# A nanobody interface on a DUF3168 domain-containing protein

The binder covers a largely helical surface of its target, a DUF3168 domain-containing protein, along with neighboring loops. This surface mixes hydrophobic, polar and charged side chains.

Target sequence, possibly one domain of the protein: MDSVLKDVGAYKNRILSLFINSPEIISLLLNDNLTDDNVENLVYSQIFPYLYVNETQTDQLSYLCIEVEVPRVPTKMIKDMKIIVWAYCHKGIMKYSKKDYLGTRADILADMADQCLTGSDSFGIGRPSLESVTYFFPNDKYYGRQLIYTMPEFKVKSR

Starting nanobody (VHH): QVQLVESGGGLVQAGGSLRLSCAASGSIPDDYIMGWYRQAPGKERELVAAISSRGSTVYADSVKGRFTISRDNAKNTVYLQMNSLKPEDTAVYYCNFYTYPGGGGYFKKYSYWGKGTPVTVSS

Numbering is sequential along each chain. All structures and outcomes come from computation, with effects judged by scoring the interface and none measured experimentally. Replacements are always in the binder, and each variant is compared with the baseline, the best design so far.

## CDR3 and its neighbors

Problem: What does Y100L do in CDR3?

Solution: It is predicted to be very harmful. Binder Y100 packs against target V39 and E40, and its backbone hydrogen-bonds to target N21. With leucine, the model cannot place the nanobody reliably. A shorter, branched side chain may cover this surface less well than a flat ring.

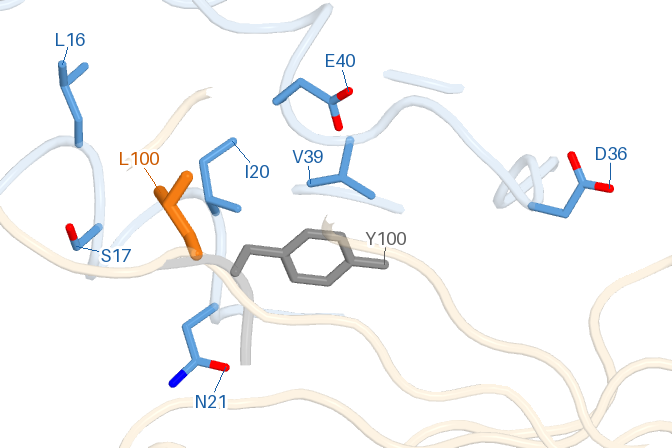
Y100L near target I20, N21, V39 and E40, with the old side chain gray, the new one orange and target residues blue. Throughout, dashed lines are the polar contacts of just the one model drawn; the text counts only contacts that most of the models share.

Problem: How does the polar replacement Y100Q fare?

Solution: The modelled interaction gets much weaker. No dependable binding arrangement emerges. Glutamine can form hydrogen bonds, but probably offers target V39 too little nonpolar surface.

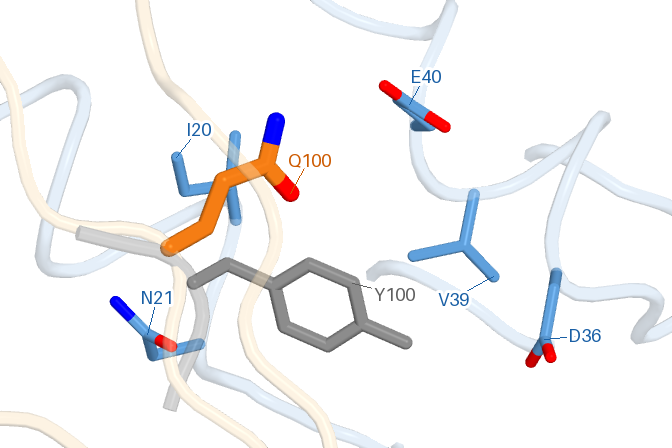
Y100Q beside target N21, V39 and E40.

Problem: What follows from Y100R/G102S/F107Y?

Solution: This variant is far inferior by the score. In the baseline, binder F107 rests on a mostly hydrophobic patch of target L16, S17, I20 and V43, while the backbone of binder G102 bonds to target N13. The variant's placement is uncertain, and blame cannot be divided among the three replacements.

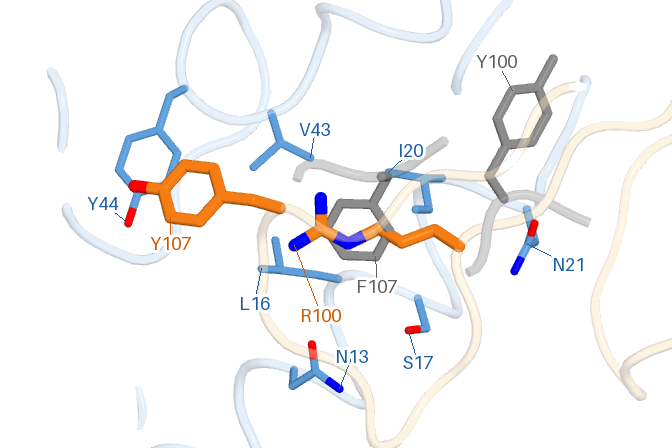
Y100R and F107Y with target N13, L16, I20 and V43.

Problem: What is the effect of D31S/G104L/F107S, spanning CDR1 and CDR3?

Solution: It is expected to hurt badly. Binder D31 forms a salt bridge with target R14, hydrogen-bonds to S17 and packs against N21, whereas binder G104 only grazes target N13 and Y44. The serines remove both a charge and a ring, and either loss could explain why no convincing complex forms.

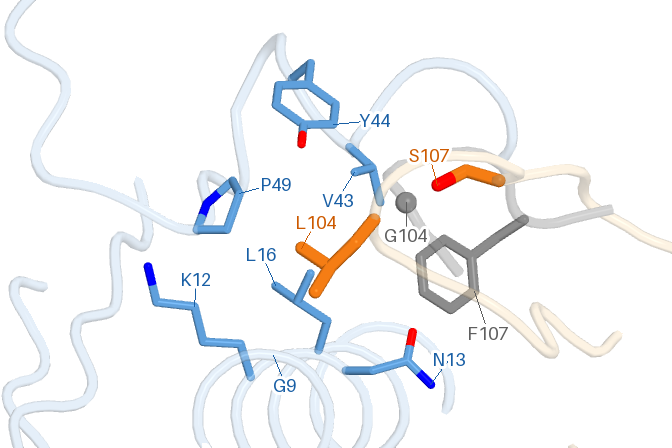
F107S and G104L near target N13, L16, V43 and Y44.

Problem: What about Y100R alone?

Solution: The predicted interaction is again much weaker. Arginine might pair with target E40, yet the model finds no reliable fit. This replacement is damaging even without its earlier companions, perhaps because a flexible, charged chain cannot pack like a ring.

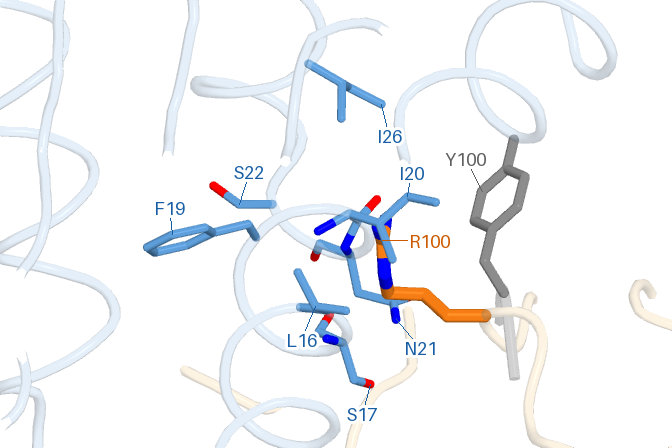
Y100R, laid onto the earlier design's pose, near target S17, I20 and N21.

Problem: How does S53G/Y100F/G103Y compare?

Solution: It is inferior by the score. Binder S53, in CDR2, and G103 have only glancing contacts, with target D121 and N13 respectively. Phenylalanine keeps the ring at 100, but the complex is still uncertain. The missing hydroxyl, a looser CDR2 or new bulk at 103 could each contribute.

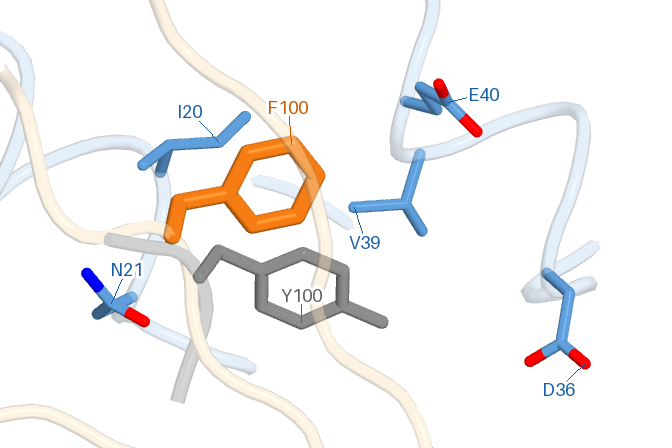
Y100F beside target I20, D36, V39 and E40.

Problem: What happens with P101D in CDR3?

Solution: It is predicted to be helpful, and it enters the baseline. Neither proline nor aspartate touches the target consistently, so contacts do not explain the gain. Removing proline may let the loop settle differently.

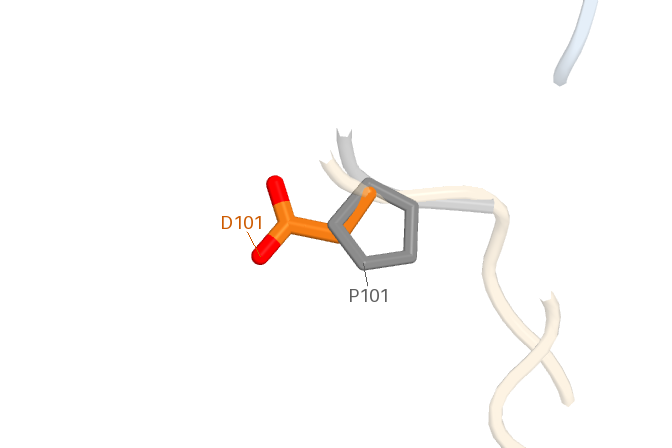
P101D, with no target residue close enough to be drawn.

## CDR1 and the helix carrying target R14

Problem: What does D31W/S56Y/F107Q do across the three CDRs?

Solution: The modelled interaction weakens sharply. Binder S56 hydrogen-bonds to target S22 and E24 and packs against P23, where tyrosine may be too large. The variant also gives up the charge at 31 and the ring at 107. It has no trustworthy placement, and no single cause stands out.

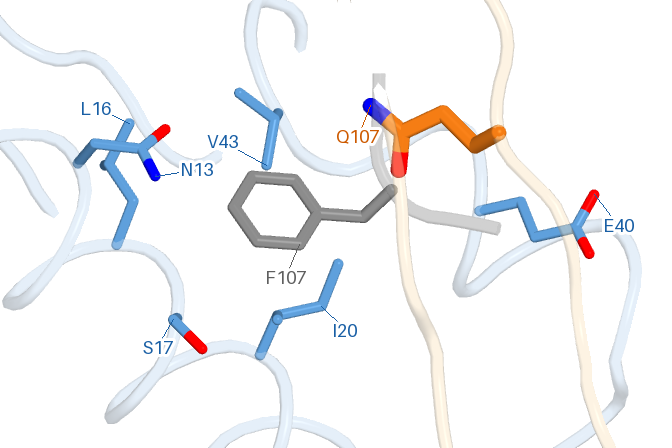
F107Q, laid onto the earlier design's pose, near target L16, I20 and V43.

Problem: How does D30L fare in CDR1?

Solution: It is expected to help, and is carried forward. Binder D30 has no lasting target contact, but leucine packs against target R14, and neighboring binder D31 gains packing against target S17. Arginine has a hydrocarbon stem beneath its charged tip, which plausibly suits leucine.

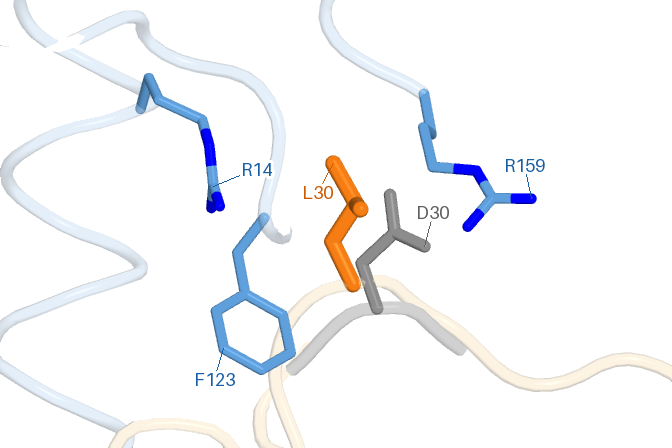
D30L with target R14, F123 and R159.

Problem: What does D31W do by itself?

Solution: It is predicted to be strongly harmful. Tryptophan cannot keep the salt bridge to target R14, and it brings a large ring into the space beside S17 and N21. Lost charge, crowding or both may be why the nanobody finds no secure position.

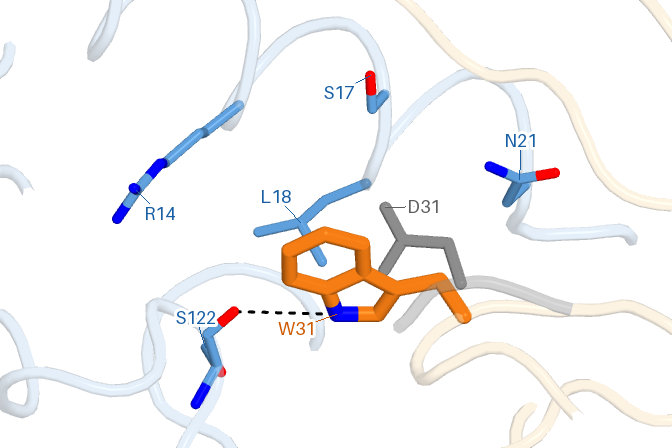
D31W among target R14, S17, L18 and N21.

## The CDR3 rings and CDR2

Problem: What is the outcome of S53D/Y100W/F107Y?

Solution: The variant is far inferior by the score. Binder W100 keeps the packing against target I20, V39 and E40 and the backbone bond to N21, but loses its packing against N21. Binder Y107 stays on its patch and adds hydrogen bonds to the backbone of target N13 and S17. Position 53 makes no regular contact either way, and binder K109 loses its backbone bond to target E40. These modest changes do not clearly explain so large a drop, but they show that added hydrogen bonds need not improve a design.

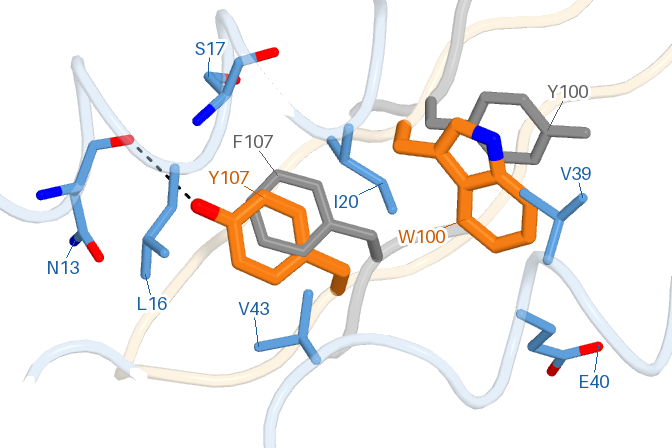
Y100W and F107Y with target N13, S17, I20, V39 and E40.

Problem: How does Y100A compare?

Solution: The modelled interaction gets far weaker. Alanine retains contact with target I20 and the backbone bond to N21, but loses packing against N21, V39 and E40. The nanobody shifts: binder Y98 now meets target V39, and binder S56 gains packing on target P23 and E24. Meanwhile binder D31 leaves target S17, and binder K109 stops packing on target D36. The tyrosine side chain apparently helps hold the whole interface in register.

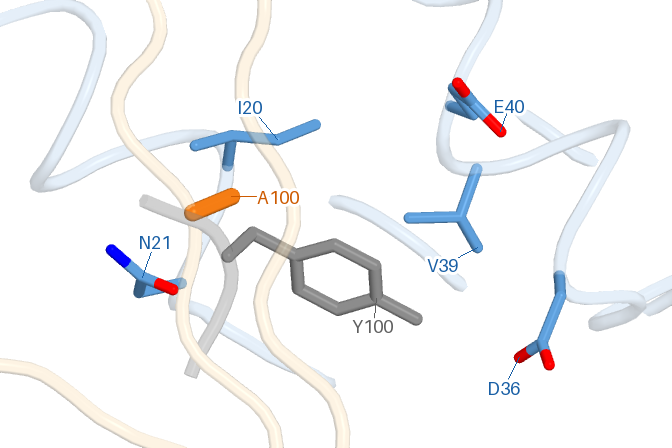
Y100A near target I20, N21, V39 and E40.

Problem: What does F107T do?

Solution: It is expected to hurt greatly. Threonine is small and partly polar, probably a poor cover for target L16, I20 and V43, and the model loses confidence in the complex. This single replacement shows that position 107 matters in its own right.

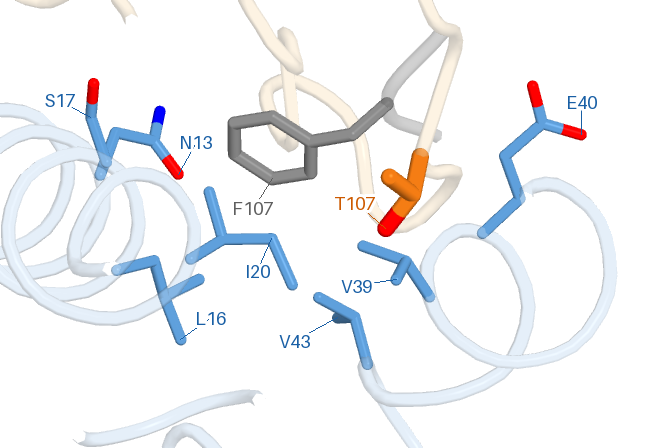
F107T facing target L16, S17, I20 and V43.

Problem: What follows from S52D in CDR2?

Solution: It is predicted to be very harmful. Binder S52 only brushes target N21 and P23, yet aspartate leaves the nanobody without a reliable placement. A light contact may still mark a confined site, where a charge would lose water without gaining a partner.

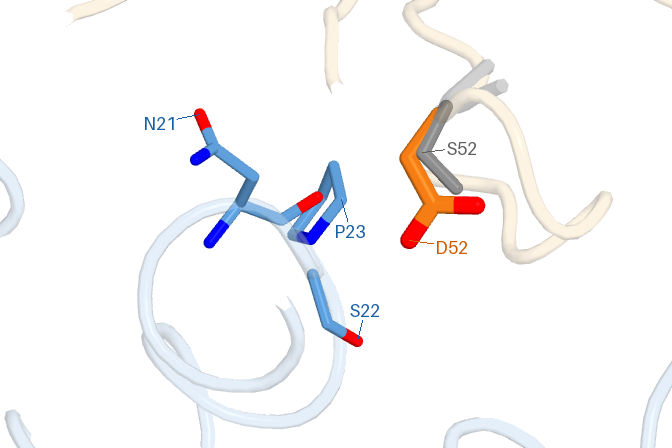
S52D, laid onto the earlier design's pose, beside target N21, S22 and P23.

## Positions across the three CDRs

Problem: How does D31E/T57D/Y110I fare?

Solution: It is superior by the score and becomes the baseline. Binder E31 keeps the salt bridge to target R14 and packing on N21, and trades its S17 contacts for packing on R14 and L18. Binder T57 only skims target E24, and D57 puts a like charge near it, normally a drawback. Position 110 makes no sustained contact before or after.

Elsewhere, binder framework residue Y37 gains a hydrogen bond to target D36, while binder L47 and V58 gain packing on target L34. Binder R54 loses a bond to the backbone of target C116, and binder Y100 and K109 each lose a contact with target E40. Glutamate's longer reach may help, but no replacement can be credited alone.

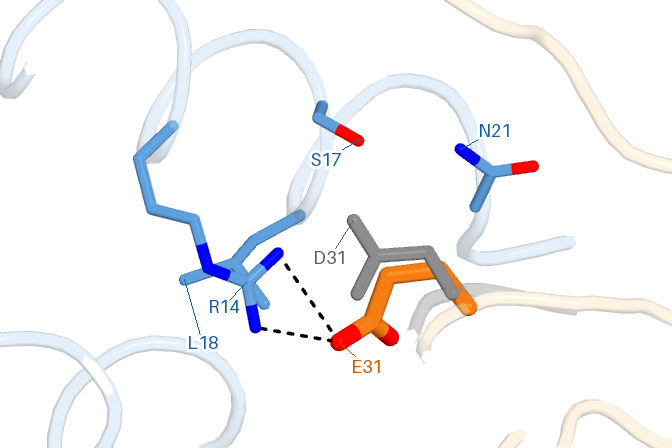
D31E with target R14, S17, L18 and N21.

Problem: What is the effect of I33V/V58L/Y98F?

Solution: The modelled interaction gets weaker. In CDR1, binder V33 keeps target P23 but loses N21. In CDR2, L58 keeps target P23 but loses E24 and L34. In CDR3, F98 gives up packing on target D36. Binder Y37, L47 and S52 also lose their contacts with target D36, L34 and P23 respectively. Binder Y100 and K109 regain target E40, and binder G104 bonds to target N13, but this seemingly does not compensate. Together, even conservative replacements can disturb a fit.

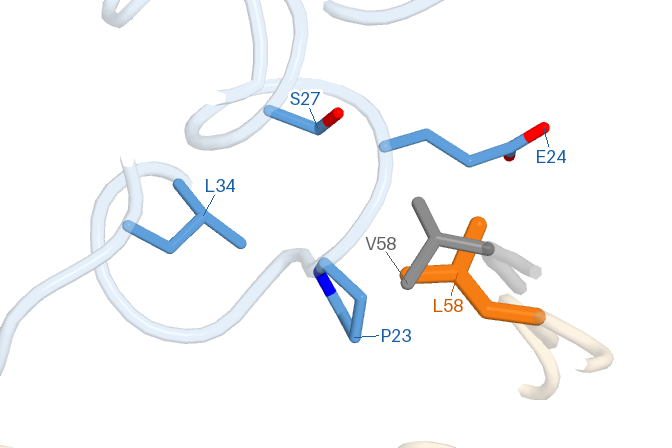
V58L near target P23, E24, S27 and L34.

## What this target wants from a binder

The best design carries D30L/D31E/T57D/P101D/Y110I. It is far superior to the start by the score, and its interface is predicted with confidence.

Best sequence: QVQLVESGGGLVQAGGSLRLSCAASGSIPLEYIMGWYRQAPGKERELVAAISSRGSDVYADSVKGRFTISRDNAKNTVYLQMNSLKPEDTAVYYCNFYTYDGGGGYFKKISYWGKGTPVTVSS

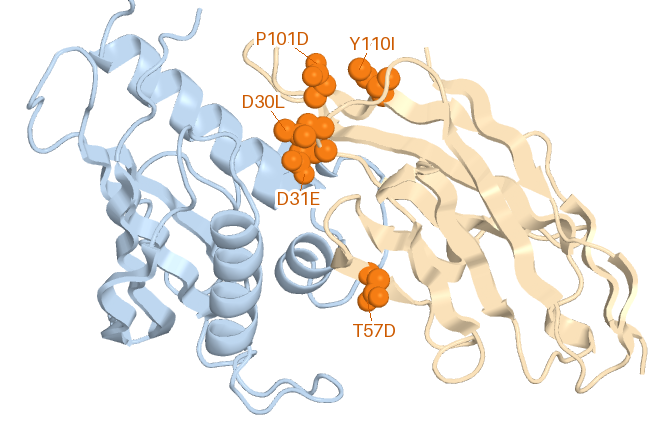
The whole final complex, with the target pale blue, the binder pale orange and side chains that differ from the start as orange spheres.

The predictions favor two aromatic anchors in CDR3: binder Y100 against target I20, N21 and V39, and binder F107 on target L16, S17, I20 and V43. Every variant that alters either one fares worse, although the other aromatic rings appear only in combinations. In CDR1, they favor a nonpolar side chain at 30 and an acidic one at 31, both meeting target R14. They also prefer aspartate to proline at binder 101, for reasons the contacts do not reveal.

Around this core, the favored design keeps small serines at 52 and 56, near target S22 and P23. Binder I33 and V58 pack on target P23, binder L47 and V58 on target L34, and binder Y37, Y98 and K109 engage target D36, the lysine through a salt bridge. The value of D57 and I110 individually is unresolved.

The predictions argue against non-aromatic side chains at binder 100, small polar ones at 107, tryptophan at 31 and aspartate at 52.